The target was the iron-sulfur cluster assembly protein CyaY from Azotobacter vinelandii.

Target sequence: MSLTEARFHELIDDLQQNVEDVFEDSDLDVDLENSAGVLSVRFENGSQLILSRQEPLRQLWLAARSGGFHFDYDEAGGRWICDASGDSLGELLARVTLEQIGEELEFPEL

Starting antibody Fv, with heavy (HC) and light (LC) chains each numbered sequentially: VH: QVTLVESGGGVVQPGRSLRLSCAFSGFSLSTTQVGVGWIRQAPGKGLEWVAHIYQEDDKYYNPALKSRFTISRDNSKNTLYLQMNSLRAEDTAVYFCARIEWQNDFLFDYWGQGTTVTVSS VL: DIQMTQSPSFLSASVGDRVSITCKASQDIKHYVAWYQQKPGKAPKLLIYFASFLQSGVPDRFSGSGSGTDFTLTISSLQPEDFATYYCQQYESTPWTFGQGTKLEIK

Predicted structure:
């Protein structure tokens, strides 16, 4: 059963808050901005991560230095799963954060 | 306002080399989630992806061209380059420079007008 | 390599007509299709990305649909400026590849 519009936005809001919390709880000096449903995480080196929502497809999109990644929500597992690779959002965020700033962060089940 | 302008095309003999340039304005490659690339079109034919590059020198090539073509950039000059070696008749084409940007899923959203390369003896 | 096959290669139509152009991928590419318009002597222009998203500044008479292997570009009411060659492109995996093009001509 596909996600309703309201549930989709609730799930995206929750994941964006979790990502913000991870960076806020870290010792990292990052600039967090959430505007119009788009979360931007800007690192000291000028690189960033951008988490946006694509409502017609019920997808989360992640733009990282290495490219764009598109996620479907897996209701059974309670996680966002990359449609191309099968990686979870948490796995990809950890990977791209390590690639961009050399820091190992743990993300919750996302 | 985004613009891209290609230069360096011309008529060359097979086996020779050319270096194409693409000067761009209205954006900077020092920003992540932005890239530039080359697409070519042989006379009367369709489009063929050549190569593209992102901020961190993440380079991607058409495998058929990878051994002979090198993409590079100079961020201080807002310029993209394509070094083409060992040119062949089938490399005759218009070469377009185009921008890649995250908001349209990293597809070519702004294109230059192209520069023509003709390889003939 | 993923091959993209467009149909038809040529299409003759009148202003005001509704037309559709199809593109078939040689394997499942999910939604990773773009559509471009190219007029003679000009660079291509991005119309549609991710199968169905309209690029900024593109008139809403253009629409895209499909997923998997079969994709369609539709123009709901042809205008004089729409007579051009149209290309689909897959970007699910490198090498990125284009269809052979569909030339849309005035009838």
């Amino acid at each position: 059963m596909s996600l309703t519009e309201a549930r989709f936005h609730e799930l995206i809001d929750d994941l964006q808050q979790n990502v913000e919390d991870v960076f806020e709880d870290s010792d990292l000096d990052v600039d967090l901005e959430n505007s119009a449903g788009v979360l931007s995480v800007r690192f000291e080196n000028g690189s960033q991560l951008i988490l946006s929502r694509q409502e017609p497809l019920r997808q989360l999109w992640l733009a990282a230095r290495s490219g764009g990644f598109h996620f479907d929500y897996d209701e059974a597992g309670g996680r966002w799963i990359c449609d191309a690779s099968g990686d979870s959002l948490g796995e990809l965020l950890a990977r791209v954060t390590l690639e961009q700033i050399g820091e190992e962060l743990e993300f919750p089940e996302l | 306002q985004v613009t891209l302008v290609e230069s360096g095309g011309g008529v060359v003999q097979p086996g020779r080399s050319l270096r194409l340039s693409c000067a761009f304005s209205g954006f900077s490659l020092s920003t992540t989630q932005v890239g530039v690339g080359w697409i070519r079109q042989a006379p009367g034919k369709g489009l063929e992806w050549v190569a593209h590059i992102y901020q961190e020198d993440d380079k991607y090539y058409n495998p058929a061209l990878k051994s002979r073509f090198t993409i590079s950039r100079d961020n201080s000059k807002n310029t993209l380059y394509l070094q083409m070696n060992s040119l062949r008749a089938e490399d005759t084409a218009v070469y377009f420079c185009a921008r890649i940007e995250w908001q349209n899923d990293f597809l070519f959203d702004y294109w230059g007008q192209g520069t023509t390369v003709t390889v003939s003896s | 390599d993923i091959q993209m096959t467009q149909s038809p290669s040529f299409l003759s139509a009148s202003v005001g007509d509704r037309v559709s152009i199809t593109c078939k991928a040689s394997q499942d590419i999910k939604h990773y299709v773009a559509w471009y318009q190219q007029k003679p002597g000009k660079a291509p222009k991005l119309l549609i990305y991710f199968a169905s998203f309209l690029q900024s500044g593109v008139p809403d008479r253009f629409s895209g649909s499909g997923s998997g292997t079969d994709f369609t570009l539709t123009i709901s009411s042809l205008q004089p400026e729409d007579f051009a060659t149209y290309y689909c492109q897959q970007y699910e995996s490198t090498p990125w590849t284009f269809g052979q093009g569909t030339k849309l001509e005035i009838k």

All structures and binding outcomes described here were predicted by computation, and none was measured.

## Trial 1: LC H31Q

The first swap put glutamine in place of LC H31, a CDR-L1 residue with no consistent target contact. It was predicted to be neutral, so the starting sequence remained the working design. The variant could not be placed reliably on the target, leaving the glutamine's role unknown.

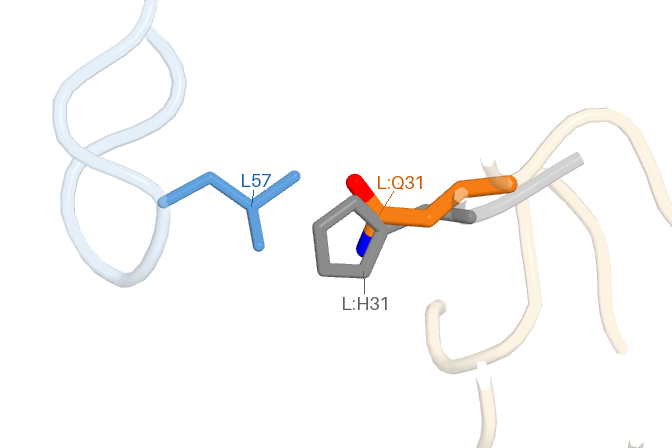
LC H31Q near target L57, with the old side chain in gray, the new one in orange and the target in blue. In every panel, a dashed line is a polar contact in that particular model; the text counts only contacts that most of the models share.

## Trial 2: LC K30W

The neighboring LC K30, which only grazed target D83 and A84, became tryptophan. This swap was predicted to be deleterious. Losing a positive charge near an aspartate, or adding bulk, may have mattered, but no dependable pose supported either explanation.

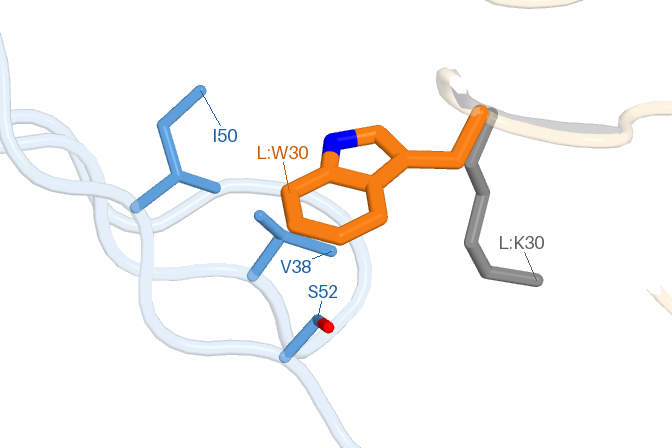
LC K30W with target V38, I50 and S52, showing the old binder overlaid on the new pose.

## Trial 3: LC H31K

Lysine next replaced LC H31, placing a flexible, positively charged side chain where histidine had no steady partner. The predicted effect was deleterious. Again the modelled complex was too uncertain to explain why.

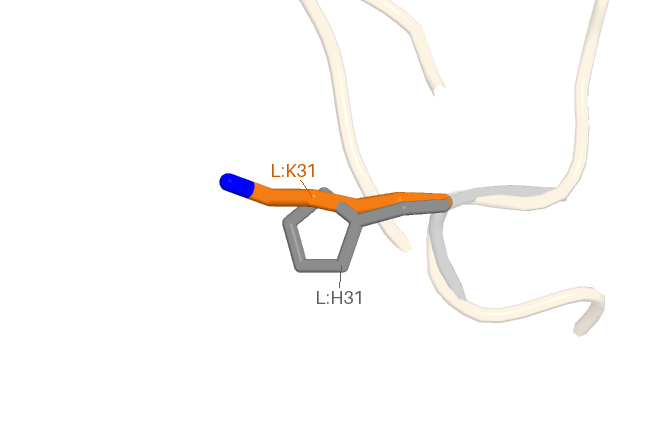
LC H31K, with the old binder overlaid on the new pose and no target residue close enough to draw.

## Trial 4: LC H31R

The same unengaged histidine was changed to arginine. This was predicted to be beneficial, and LC H31R entered the working design. The arginine packed against L57, in a target helix. Because lysine had done worse, charge alone was an unlikely cause; arginine's longer reach and flat guanidinium group may have offered the leucine a better packing surface.

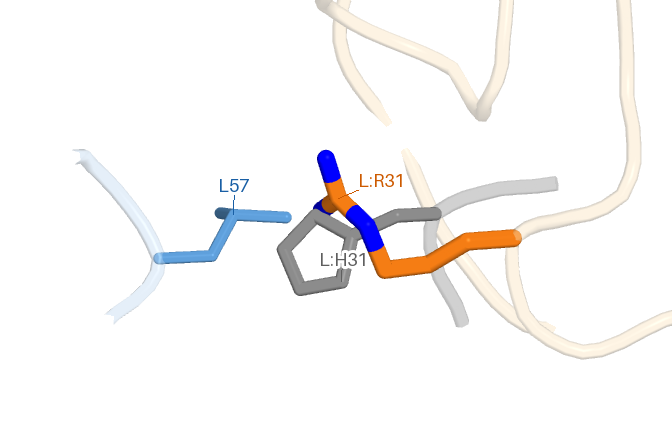
LC H31R beside target L57.

## Trial 5: HC Q33D

In CDR-H1, HC Q33 lay against target Q48 and hydrogen-bonded to its backbone. Replacing it with aspartate was predicted to be strongly deleterious. No trustworthy pose emerged, although a short, charged side chain would plausibly be costly to bury near the nonpolar target residues I50 and A63.

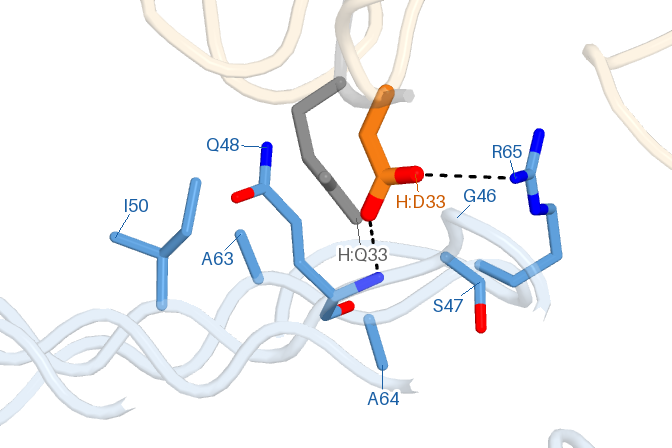
HC Q33D among target residues including Q48, I50, A63 and A64.

## Trial 6: HC Y60Q

HC Y60, a CDR-H2 residue without lasting target contact, was swapped for glutamine. The prediction was neutral, and tyrosine stayed. Glutamine also failed to engage the target, suggesting that this position contributed little to the interface.

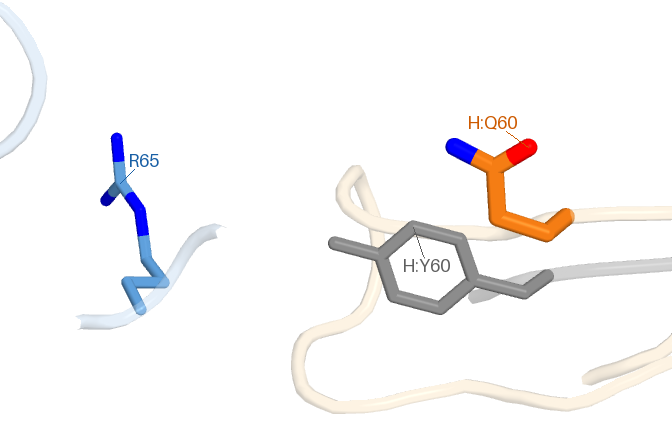
HC Y60Q shown with target R65.

## Trial 7: HC Q33I

Isoleucine replaced HC Q33, removing the amide that hydrogen-bonded to the backbone of target Q48. The swap was predicted to be neutral and was not kept. Isoleucine rested against target I50 and A64 instead of Q48, while LC F53 picked up target P56. The new nonpolar packing may have roughly repaid the lost hydrogen bond.

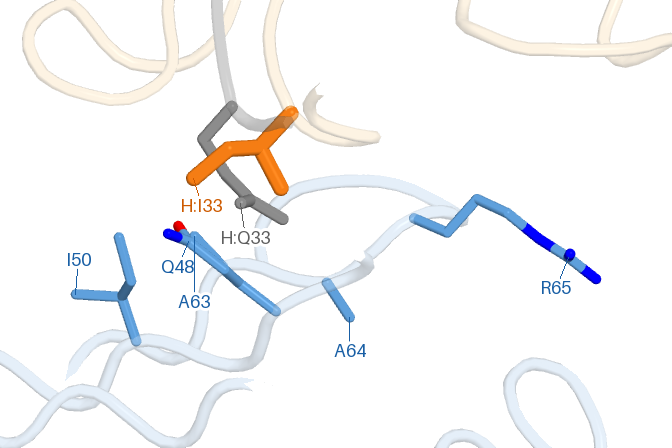
HC Q33I with target Q48, I50, A63, A64 and R65.

## Trial 8: HC Q33M

HC Q33, still paired with target Q48 in the working design, was then changed to methionine. Predicted to be slightly beneficial, this swap was carried forward. Methionine gave up the hydrogen bond but stayed against target Q48 and also reached I50, A63 and A64. Its flexible, unbranched chain probably fitted this strand surface a little better than isoleucine, without the burden of aspartate's charge.

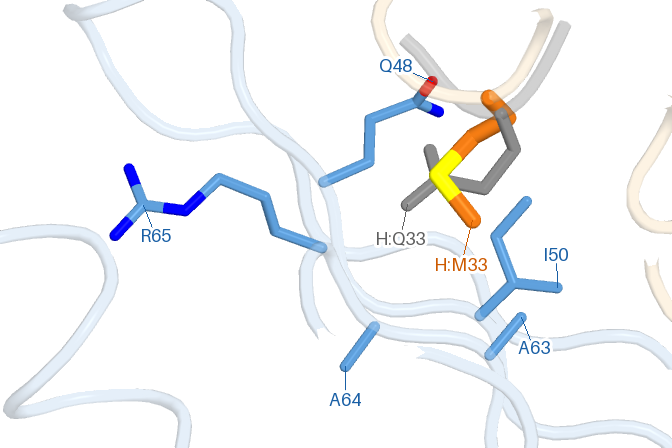
HC Q33M with target Q48, I50, A63, A64 and R65.

## Trial 9: HC D58K

HC D58 in CDR-H2 leaned on target R65 and formed a salt bridge with it. Reversing the charge with lysine was predicted to be deleterious, though with some doubt, and aspartate was retained.

Lysine found no stable partner. HC T31 and HC E56 gained hydrogen bonds to target R42 and S47, respectively, but HC W102 lost target A63, and LC Y32 lost target D83 and A84. Any penalty could have come from these wider changes as well as from the missing salt bridge.

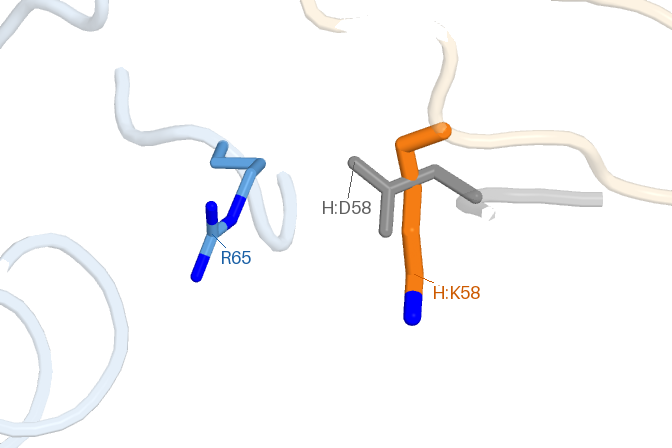
HC D58K near target R65.

## Trial 10: LC F50Q

The ring of LC F50, in CDR-L2, sat against target L57, W61 and H70. A glutamine in its place was predicted to be deleterious. It kept target W61 and H70, but both it and LC R31 lost L57. HC M33 and HC W102 also shed contacts, while HC Q55 and HC E56 gained others. The result suggested that this largely nonpolar, ring-rich patch suited an aromatic side chain better than a smaller amide.

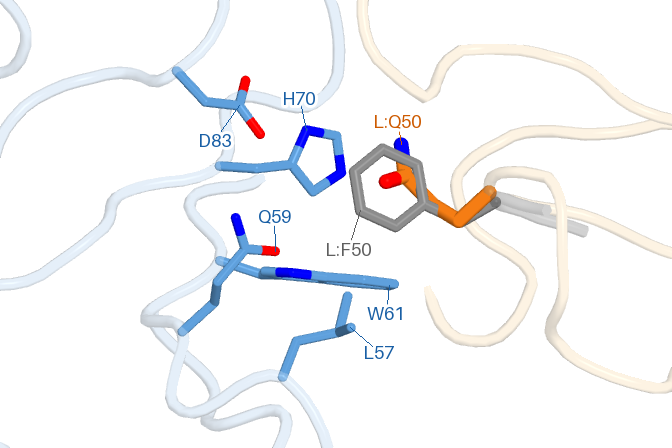
LC F50Q with target L57, Q59, W61, H70 and D83.

## Trial 11: LC F50W and LC F53H

Two CDR-L2 rings changed together. LC F50, touching target L57, W61 and H70, became tryptophan, and LC F53, touching target Q54, L57 and W61, became histidine. The pair was predicted to be neutral and was set aside.

LC W50 hydrogen-bonded to target Q59 and met W61, H70 and D83, while LC H53 hydrogen-bonded to target Q54 and kept W61. Neither retained target L57. Elsewhere, HC Q55 gained hydrogen bonds to the target backbone and HC D58 lost its salt bridge. Gains and losses may have cancelled, but the swaps could not be judged separately.

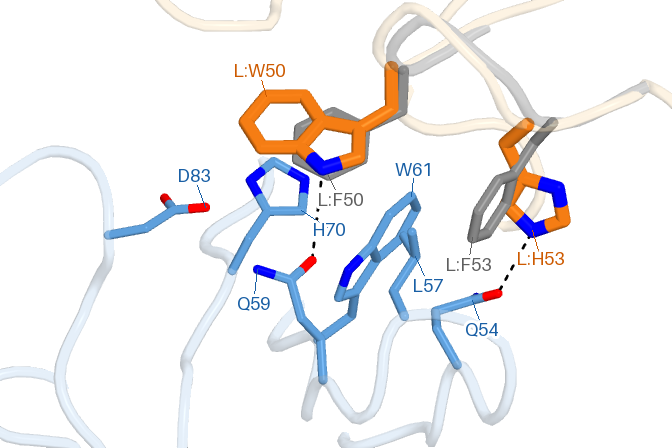
LC F50W and LC F53H with target Q54, L57, Q59, W61, H70 and D83.

## Trial 12: LC F50Y and LC E92F

Tyrosine replaced LC F50 against target L57, W61 and H70, and phenylalanine replaced LC E92, a CDR-L3 residue with no regular target contact. Together they were predicted to be strongly beneficial, and both joined the working design.

LC Y50 preserved the old ring's packing, extended it to target Q59, and hydrogen-bonded to Q59 and D83. LC F92 settled against target A84, and LC Y32 added packing on D83. The new hydroxyl apparently supplied polar bonds without sacrificing the ring's fit, while removing the glutamate may have eased repulsion from target D83. Neither swap was tested alone, so the credit belonged to the pair.

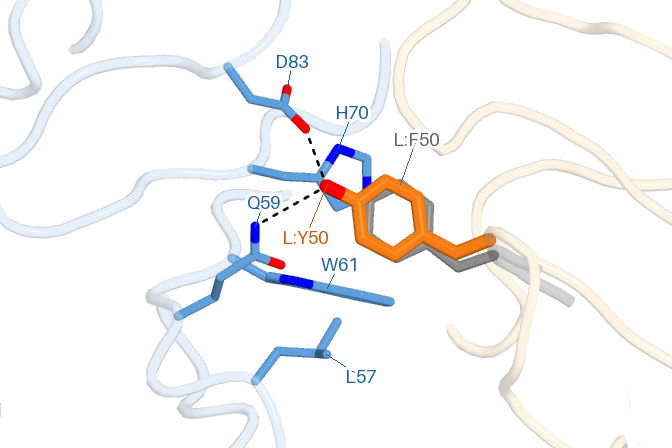
LC F50Y with target L57, Q59, W61, H70 and D83.

## Trial 13: HC E56L and HC D105T

HC E56 in CDR-H2, which rested on target R65, became leucine. HC D105 in CDR-H3, which packed against and hydrogen-bonded to target H70, became threonine. The prediction for this combination was strongly deleterious.

Leucine touched target S47 and R65, but threonine had no steady contact, and the binder shifted. HC W102 left target I50 and A63 for A64 and G67, and HC F106 lost G67. Losing the link to target H70 may have unseated CDR-H3, although the leucine could also have contributed.

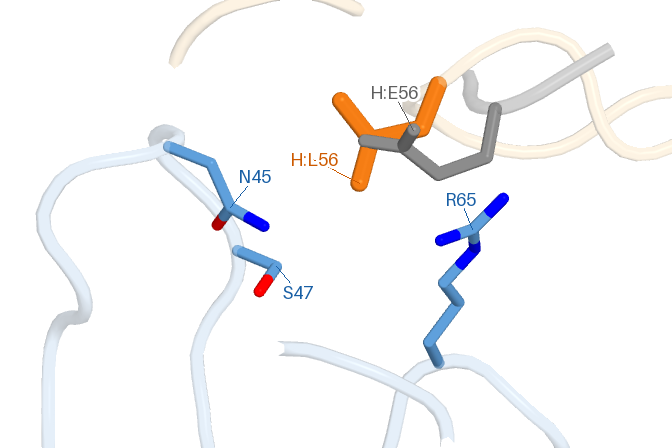
HC E56L with target N45, S47 and R65.

## Trial 14: HC D58R

Arginine replaced HC D58, the salt-bridge partner of target R65. This reversal was predicted to be neutral, leaving the working design unchanged. The arginine brought a like charge close to target R65 but packed against S66. Meanwhile, HC E56 formed its own salt bridge with R65, and HC T32 hydrogen-bonded to target Q48. This compensation might explain why arginine seemed better tolerated than lysine, which had been tried in an earlier working design.

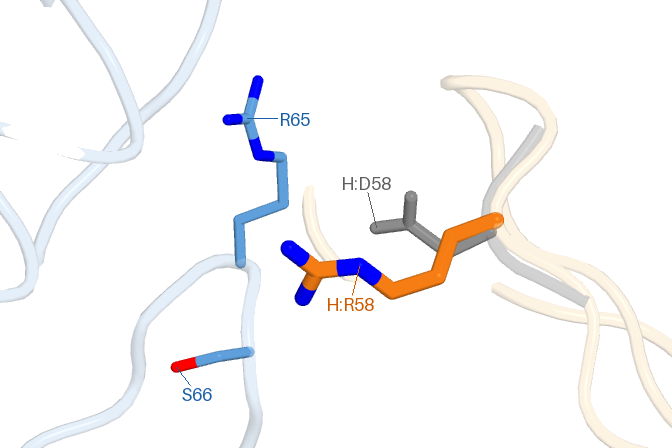
HC D58R with target R65 and S66.

## The final design and the target's preferences

The best design carried HC Q33M, LC H31R, LC F50Y and LC E92F, a set predicted to be strongly beneficial relative to the start, with a confidently modelled interface.

Final sequence: VH: QVTLVESGGGVVQPGRSLRLSCAFSGFSLSTTMVGVGWIRQAPGKGLEWVAHIYQEDDKYYNPALKSRFTISRDNSKNTLYLQMNSLRAEDTAVYFCARIEWQNDFLFDYWGQGTTVTVSS VL: DIQMTQSPSFLSASVGDRVSITCKASQDIKRYVAWYQQKPGKAPKLLIYYASFLQSGVPDRFSGSGSGTDFTLTISSLQPEDFATYYCQQYFSTPWTFGQGTKLEIK

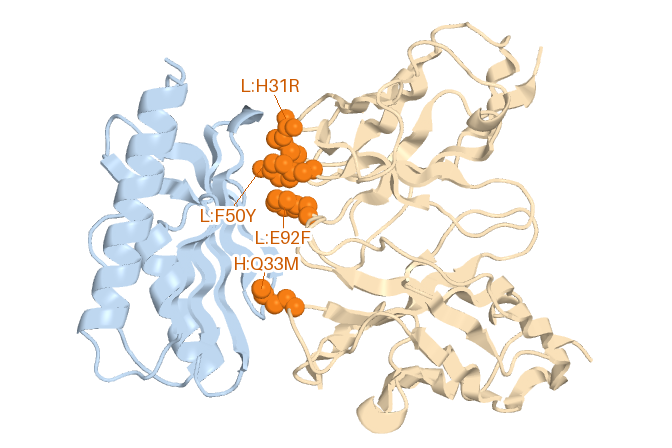
The whole final complex, with the target in pale blue, the binder in pale orange and side chains that differ from the start as orange spheres.

The predictions favored aromatic side chains over target L57, W61 and H70, supplied by LC Y32, Y49, Y50 and F53. The largest gain paired a tyrosine at LC 50, able both to pack and to hydrogen-bond, with a phenylalanine at LC 92 against target A84. At LC 31, arginine was preferred.

On the heavy chain, the favored arrangement placed HC W102 and F106 over the target strands around A63, with a flexible, nonpolar methionine slightly preferred at HC 33. It kept HC D105 bonded to target H70 and offered target R65 an acidic partner, apparently from either HC 58 or HC 56.

The predictions argued most strongly against aspartate at HC 33 and the combination of HC E56L with HC D105T. They also disfavored glutamine at LC 50, tryptophan at LC 30, lysine at LC 31 and, less certainly, lysine at HC 58.